Side-chain substitutions in a minibinder against a DUF2846 protein

The target is a DUF2846 domain-containing protein from Bacteroidota.

Target sequence: MRYLIFLFPLFAICQSNSQSAGGFRFYDSNRSNITLYQTIGSRFYHKKYLTSLINGKKVEVRFDAFKDVMYIRFNDNYSEYLLPSKNNVSILLGGKEPWLAYDNKWYRLLFRDKKKSYLFKPIVEYSKPRMANSGYSVNKAAEFKLKKRFFVLEAGTLKKVSKKELKKIGIIKMINSL

Starting binder sequence: GVTFEQLEELMAINKVEAEKITKINKRIDELDPMLDGGDPDVEREWKELVKLSNAKAKVFNKETAALFELILEYLQQN

Modelled complex:
């Protein structure tokens, strides 16, 4: 029995070792042809920089949900920089979305009562390309896939919760839009 | 306290250094496909630039992390 093996050459882009997150990656001294497949989707949760506030000061902010980092710039005349994710750092992202850093990770604050903070975290994961293994299937491109996670922070303890559990507490409209 | 003027000066220096490394890396990327030809002059230049880029990146990354902390300090002061 014969079948066609489809060699789908994804557009291979020779990696330029450009600045990322305020730093540079190192080259392999034994020649590294690191080929990145062209990837569909985006690692950024917001498509562009948004005018935001940190402690009342204006900065432009963008969240990289793949690396879990906030990039900031004072405006488009300045380079972007990483904002450290220390505890007690907070951002009013886009003038509308309160975000906080906890345990070196970034979360959006959805709702806070006296005892609990209800948090949202968009997480982008990389999905490797898949080659077709028969003539009836198609190659699948590499992809950034958005996952959405919800948490409750209470008394210094962070617990993952389901979207369904949060709907029971009456913030249904906000949760449905996420 | 950290002033914005101090940050602006440091950010300008940081940008110039980033541009130097980016230029080196662009040359490395230009040479990389030429390595298959086996030209020893190409291979020598590539290896020298990789060594230079990695050395500069090591220092730059450390200094840039320190700059991140100063930016946060400025943003959080009253």
């Amino acid at each position: 029995m014969r079948y066609l093996i489809f060699l789908f050459p994804l557009f291979a882009i020779c990696q330029s070792n450009s600045q990322s997150a305020g730093g540079f990656r190192f080259y392999d001294s034994n020649r590294s042809n690191i080929t990145l497949y062209q990837t569909i989707g985006s690692r950024f949760y917001h498509k562009k920089y948004l005018t935001s506030l940190i402690n009342g000061k204006k900065v432009e902010v963008r969240f990289d949900a793949f690396k879990d980092v906030m990039y900031i710039r004072f405006n488009d005349n300045y380079s972007e920089y990483l904002l450290p994710s220390k505890n007690n750092v907070s951002i009013l992202l886009g003038g509308k979305e309160p975000w906080l850093a906890y345990d070196n990770k970034w979360y959006r604050l959805l709702f806070r009562d006296k005892k609990k903070s209800y948090l949202f975290k968009p997480i982008v994961e990389y999905s490797k390309p898949r080659m077709a293994n028969s003539g009836y299937s198609v190659n699948k491109a590499a992809e950034f896939k958005l996952k959405k996670r919800f948490f409750v922070l209470e008394a210094g303890t962070l617990k993952k919760v389901s979207k369904k559990e949060l709907k029971k507490i009456g913030i249904i409209k906000m949760i449905n839009s996420l | 306290g950290v002033t914005f003027e101090q940050l602006e000066e440091l950010m300008a220096i940081n940008k110039v250094e980033a541009e130097k490394i980016t230029k080196i890396n662009k040359r490395i990327d230009e040479l990389d496909p030429m390595l298959d030809g086996g030209d020893p002059d190409v291979e020598r230049e590539w290896k020298e630039l990789v060594k230079l880029s990695n050395a500069k990146a090591k220092v730059f990354n450390k200094e840039t992390a320190a700059l991140f902390e100063l930016i946060l300090e400025y943003l959080q002061q009253n």

All structures here are computer models, and every effect on binding is predicted from them rather than measured.

Round 1 changes Phe4 to Trp and Ala18 to Pro in the binder's first helix. Phe4 rests against target Phe74 and Tyr78, and Ala18 against target Phe24. The pair is predicted to make binding much worse than in the parent, the best design so far, and is dropped. Both new residues keep those partners, but the binder shifts and neighboring contacts with target Tyr78 and Tyr81 disappear. Proline may distort the helix, though the larger indole could also contribute.

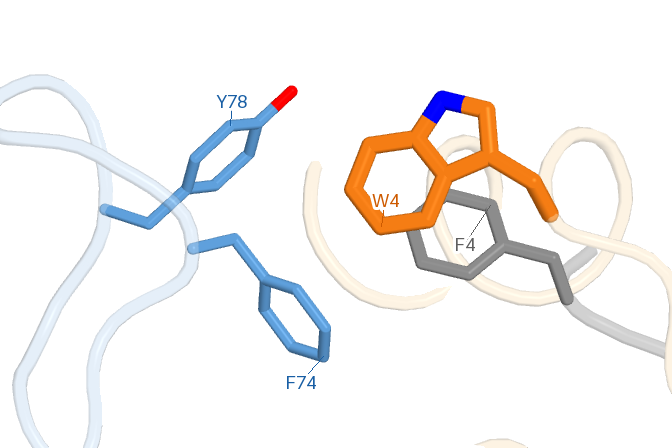
Phe4 to Trp beside target Phe74 and Tyr78, with the old side chain gray, the new one orange and target residues blue. In every panel, a dashed line is a polar contact in that particular model; the discussion ignores those that don't recur across predictions.

Round 2 changes Phe4 to Gln and Met11 to Arg, two residues that share target Phe74 and Tyr78, with Met11 also reaching Tyr81. Predicted binding falls sharply, so the parent stays. Gln4 keeps only Phe74, while Arg11 lies against target Ser79 and Tyr81 and hydrogen bonds to the Glu80 backbone. Polar groups probably cover this aromatic patch poorly.

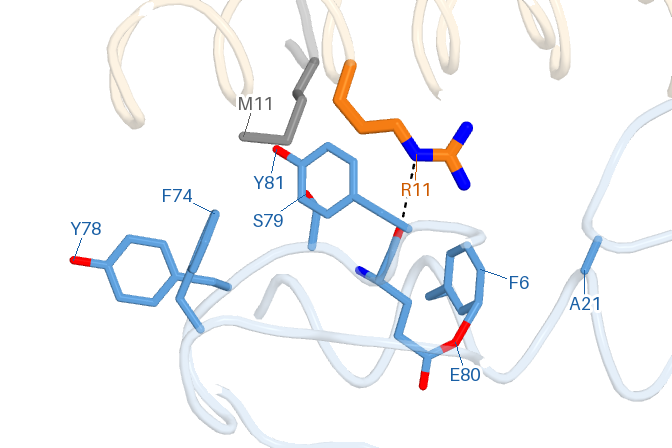
Met11 to Arg, with target Phe74, Tyr78, Ser79, Glu80 and Tyr81.

Round 3 changes Gln77 to Met in the binder's tail, where the backbone hydrogen bonds to target Asn55 and Lys57. The model finds this unfavorable for binding, and it is set aside. Met77 lies against target Leu83, Pro84 and Val89, giving up those bonds, and the first helix loses packing on target Tyr78 and Tyr81. The new hydrophobic contact apparently does not repay these losses.

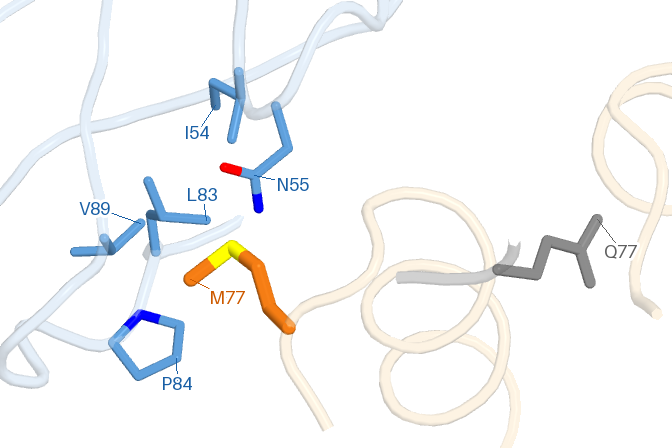
Gln77 to Met near target Asn55, Leu83, Pro84 and Val89, with the old binder overlaid on the new pose.

Round 4 changes Leu75 to Ala in the second helix. Leu75 nestles among target Ile54, Lys57 and Val59, and its backbone hydrogen bonds to Asn55. With alanine here, binding is expected to weaken greatly, and leucine is retained. The variant cannot be placed reliably on the target. A methyl group probably leaves too much of this hydrophobic site unfilled.

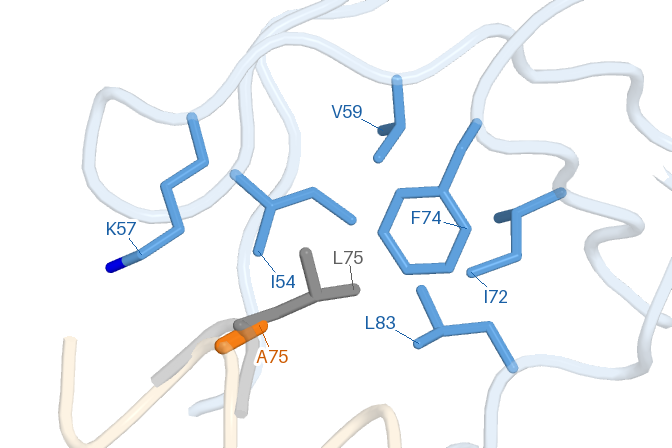
Leu75 to Ala, superposed on the parent's pose, with target Ile54, Lys57 and Val59.

Round 5 changes Leu75 to Ser along with Ile71 to Asp, one helical turn away, where the isoleucine contacts target Phe74 and Tyr81. This variant is predicted to bind far less tightly than the parent and is discarded. No dependable model of the complex emerges. Burying a hydroxyl and a carboxylate against nonpolar surfaces should be costly, although their separate effects are unknown.

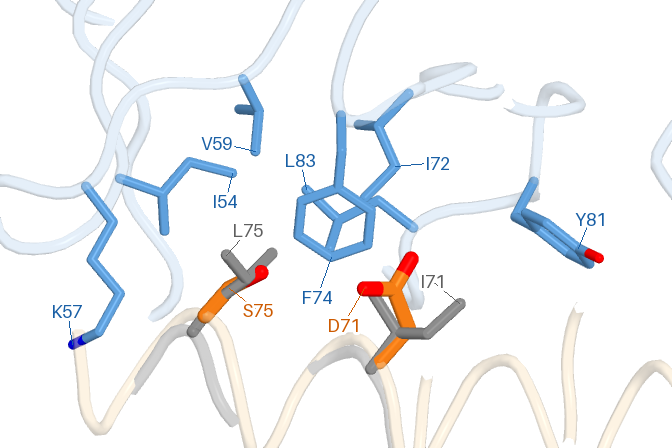
Leu75 to Ser and Ile71 to Asp, superposed on the parent's pose, with target Ile54, Val59, Phe74 and Tyr81.

Round 6 changes Gln77 to Glu, again at the residue whose backbone bonds to target Asn55 and Lys57. The substitution makes modelled binding worse, so glutamine stays. Both bonds survive, and only a distant contact between binder Phe60 and target Gln19 is lost. The contacts offer no clear explanation.

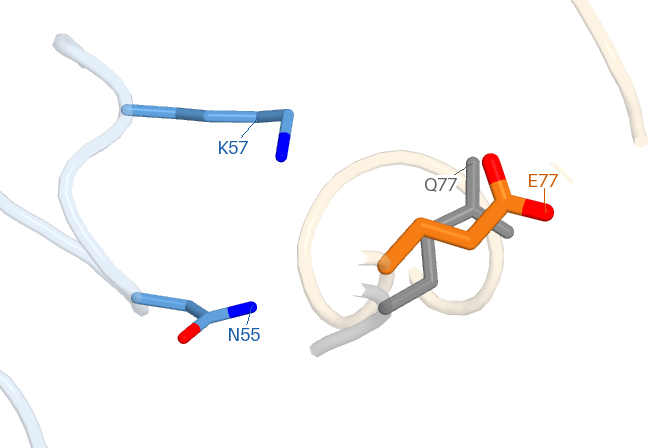
Gln77 to Glu beside target Asn55 and Lys57.

Round 7 changes Asn25 to Tyr and Gln76 to Tyr. Asn25, in the first helix, touches target Asn17 and Tyr27, while Gln76 makes a backbone hydrogen bond to target Asn55. Computed binding is essentially unchanged, and the parent is kept. Tyr25 trades Tyr27 for target Phe24 and bonds to the Arg25 backbone. Tyr76 adds packing on target Ile54, Asn55 and Val89 and a bond to the Ser90 backbone. Losses elsewhere, including the bond from binder Gln77 to Asn55, may cancel these gains.

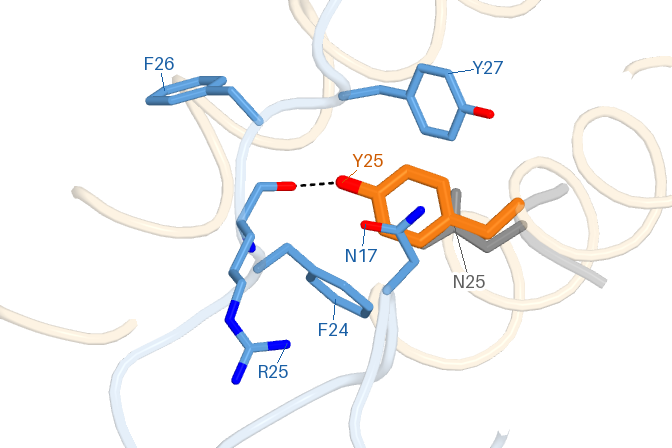
Asn25 to Tyr, with target Asn17, Phe24, Arg25 and Tyr27.

Round 8 changes Phe4 to Tyr, against target Phe74 and Tyr78, and Asp29 to Ala, at a residue that hydrogen bonds to target Tyr27. The predicted effect is unfavorable, and neither is adopted. Tyr4 holds only Phe74, and Ala29 touches target Ser16 but has no side-chain group to accept a hydrogen bond. Losing either tyrosine contact could explain the decline.

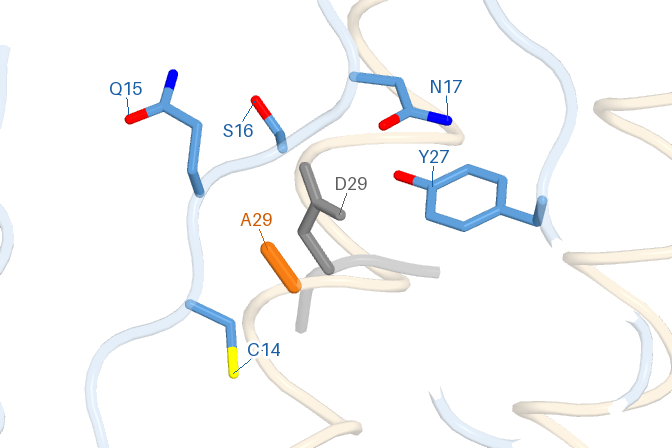
Asp29 to Ala, with target Ser16, Asn17 and Tyr27.

Round 9 changes Asn25 to Met, beside target Asn17 and Tyr27, and Leu75 to Trp, among target Ile54, Lys57 and Val59. If both are introduced, binding is predicted to weaken severely, so the parent stands. The modelled placement is too uncertain to read contacts from. Tryptophan may be too bulky for its site, but a contribution from Met25 cannot be excluded.

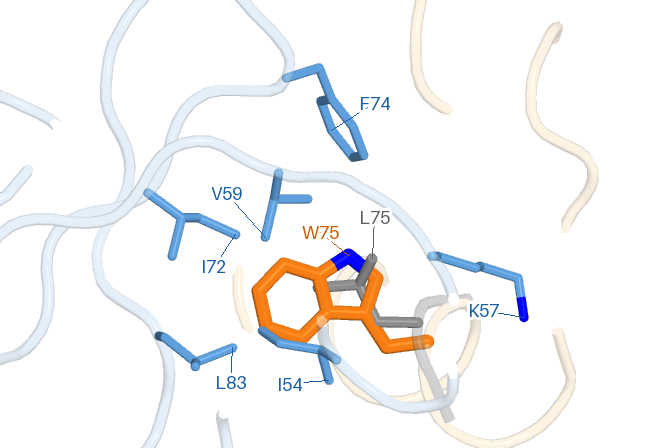
Leu75 to Trp, superposed on the parent's pose, with target Ile54, Lys57, Val59 and Ile72.

Round 10 changes Leu75 to Tyr on its own, against the same three target residues. The variant is expected to bind much more weakly than the parent and is rejected. It too lacks a trustworthy bound position. Since alanine and tyrosine each do this alone, the site probably selects for leucine's size and branched, nonpolar shape.

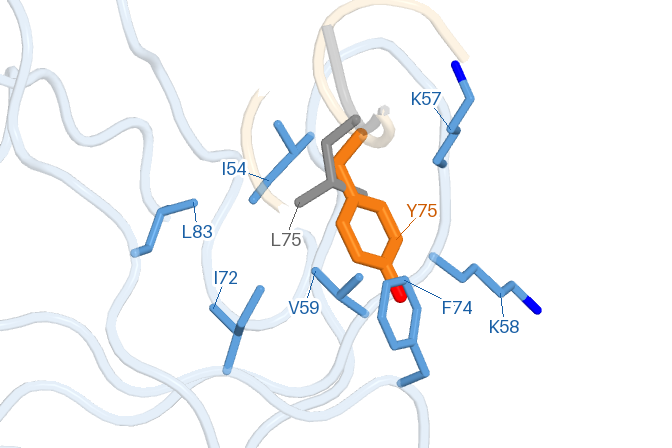
Leu75 to Tyr, superposed on the parent's pose, with target Ile54, Lys57, Val59 and Phe74.

Round 11 changes Asn25 to Gln, next to target Asn17 and Tyr27, and Gln76 to Met, where the backbone bonds to target Asn55. Together they make predicted binding better, and this design becomes the parent. Gln25 packs against target Phe24 and Tyr27 and hydrogen bonds to Tyr27 and the Arg25 backbone. Met76 keeps the bond to Asn55 and adds packing there, while binder Asp29 gains a salt bridge to target Arg25. The longer amide may fit this loop more closely, but neither substitution can be credited alone.

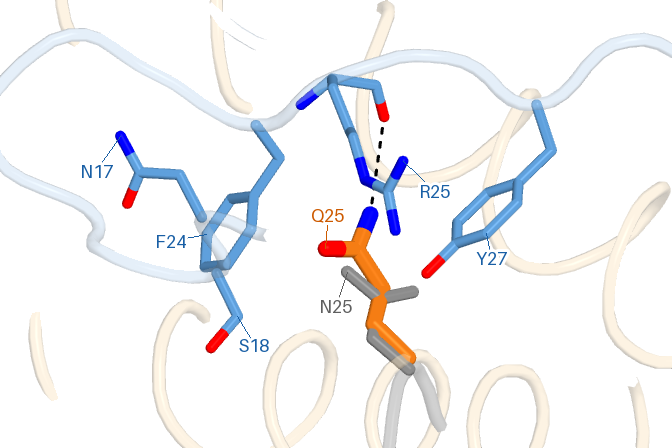
Asn25 to Gln, with target Asn17, Phe24, Arg25 and Tyr27.

Round 12 changes Lys58 to Phe and Glu69 to Trp in the second helix. Lys58 lies along target Phe26, and Glu69 touches target Pro84 and forms a salt bridge with Lys86. Computed binding decreases, leaving the round 11 design as parent. Both rings contact the same partners, but the salt bridge is gone, as is a backbone bond from binder Asp32 to target Arg31. Aromatic packing may be a poor exchange for the charge pair.

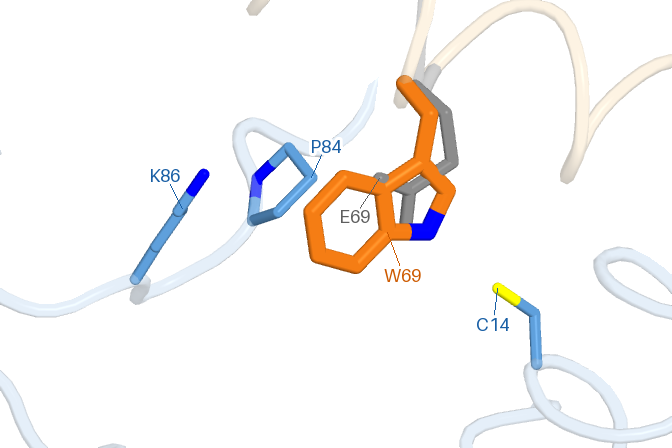
Glu69 to Trp beside target Pro84 and Lys86, with the old binder overlaid on the new pose.

Round 13 changes Glu69 to Lys, at the partner of target Pro84 and Lys86, and binder Tyr74 to Trp, which in the parent rests on target Phe74. The combination is predicted to be strongly unfavorable and is not kept. Trp74 touches target Lys57 and Phe74, but Lys69 has no stable partner, and binder Asp32 loses its bonds to target Arg31. Repulsion from Lys86 is a plausible contributor, consistent with a preference for an acid at position 69.

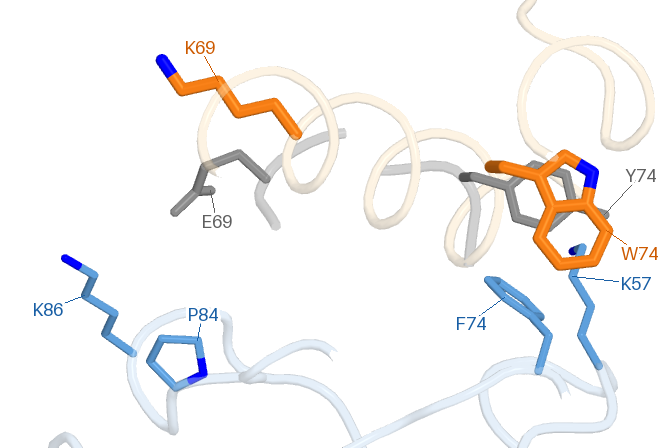
Tyr74 to Trp and Glu69 to Lys, with target Lys57, Phe74, Pro84 and Lys86.

Round 14 changes Glu8 to Arg and Leu75 to Phe. Glu8 packs against and hydrogen bonds to target Tyr78, while Leu75 in this parent contacts target Ile54 and Lys57 and bonds through its backbone to Asn55 and Lys57. With both substitutions, binding is expected to weaken greatly, and the parent is unchanged. Arg8 only grazes Tyr78. Phe75 also reaches target Val59, Ile72 and Phe74, yet its backbone bond to Lys57 is lost, as is the one from binder Met76 to Asn55. The ring may wedge the helix end away, though Arg8 could share the cost.

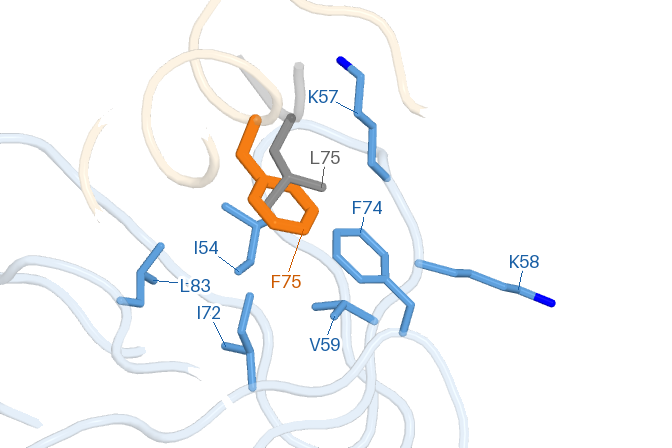
Leu75 to Phe among target Ile54, Lys57, Val59, Ile72 and Phe74.

Round 15 changes Asp32 to Glu and Val42 to Ile. Asp32 holds target Arg31 through a salt bridge and a backbone hydrogen bond, whereas Val42 has no lasting target contact. The variant is predicted to bind less tightly than the parent and is passed over. Glu32 loses Arg31 and just brushes target Ser32, and Ile42 remains out of contact. The extra methylene probably misplaces the carboxylate, although an indirect effect of Ile42 is possible.

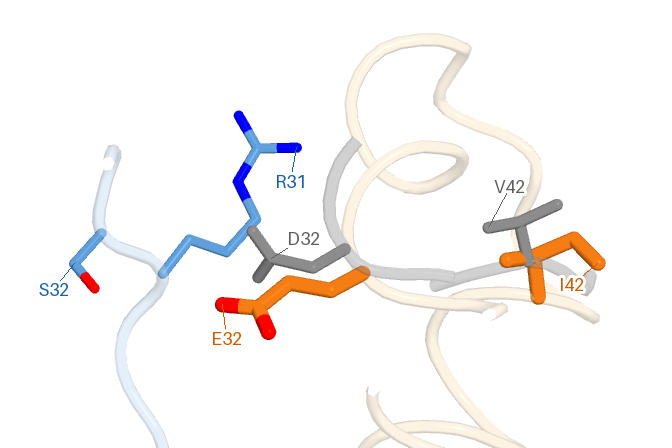
Asp32 to Glu and Val42 to Ile, with target Arg31 and Ser32.

Round 16 changes Phe68 to Asn in the second helix, where the ring touches target Ala21, Tyr81, Leu82 and Pro84. This makes modelled binding better, and the substitution is carried forward. Asn68 keeps contact with Leu82 and Pro84 and hydrogen bonds to the Leu82 backbone, while binder Thr64 now packs against target Tyr81. A small amide seems to suit this spot because it can satisfy a backbone polar group that a phenyl ring cannot.

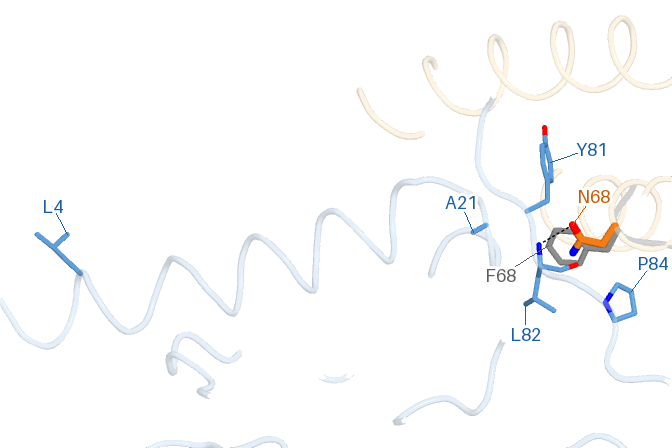
Phe68 to Asn, with target Ala21, Tyr81, Leu82 and Pro84.

The best design overall carries Asn25 to Gln, Phe68 to Asn and Gln76 to Met. It is predicted to bind far better than the starting binder, with a confidently modelled interface.

Final binder sequence: GVTFEQLEELMAINKVEAEKITKIQKRIDELDPMLDGGDPDVEREWKELVKLSNAKAKVFNKETAALNELILEYLMQN

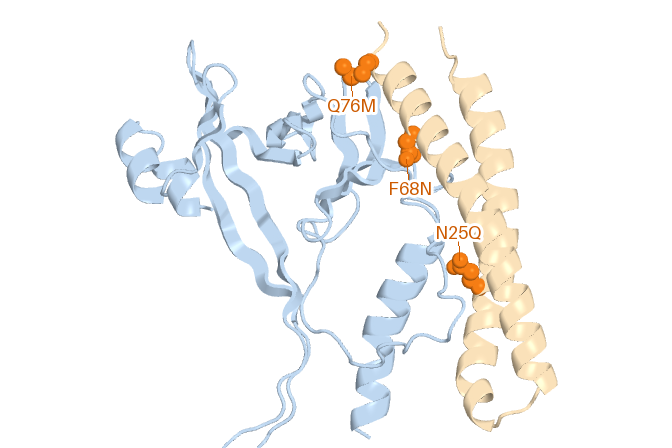
The final complex, with the target pale blue, the binder pale orange and side chains that differ from the start as orange spheres.

For this target, the predictions favor a leucine at binder position 75 against target Ile54, Lys57 and Val59, with the backbone of binder residues 75 to 77 bonded to Asn55 and Lys57. They favor hydrophobic cover for target Phe74, Tyr78 and Tyr81 from binder Phe4, Met11 and Ile71, although these positions were only varied in pairs. Along the target's loops they favor amides that reach the backbone: Asn68 for Leu82, and Gln25, tested together with Met76, for Arg25. The preferred designs also keep well-placed acids, with Asp32 facing target Arg31, Glu69 facing Lys86, and Glu8 and Asp29 bonded to Tyr78 and Tyr27. The predictions argue against small or aromatic residues at position 75 and against Met or Glu at 77. More tentatively, they argue against proline within the first helix, charged side chains at 11 and 71, and replacing those acids, even with a longer acid.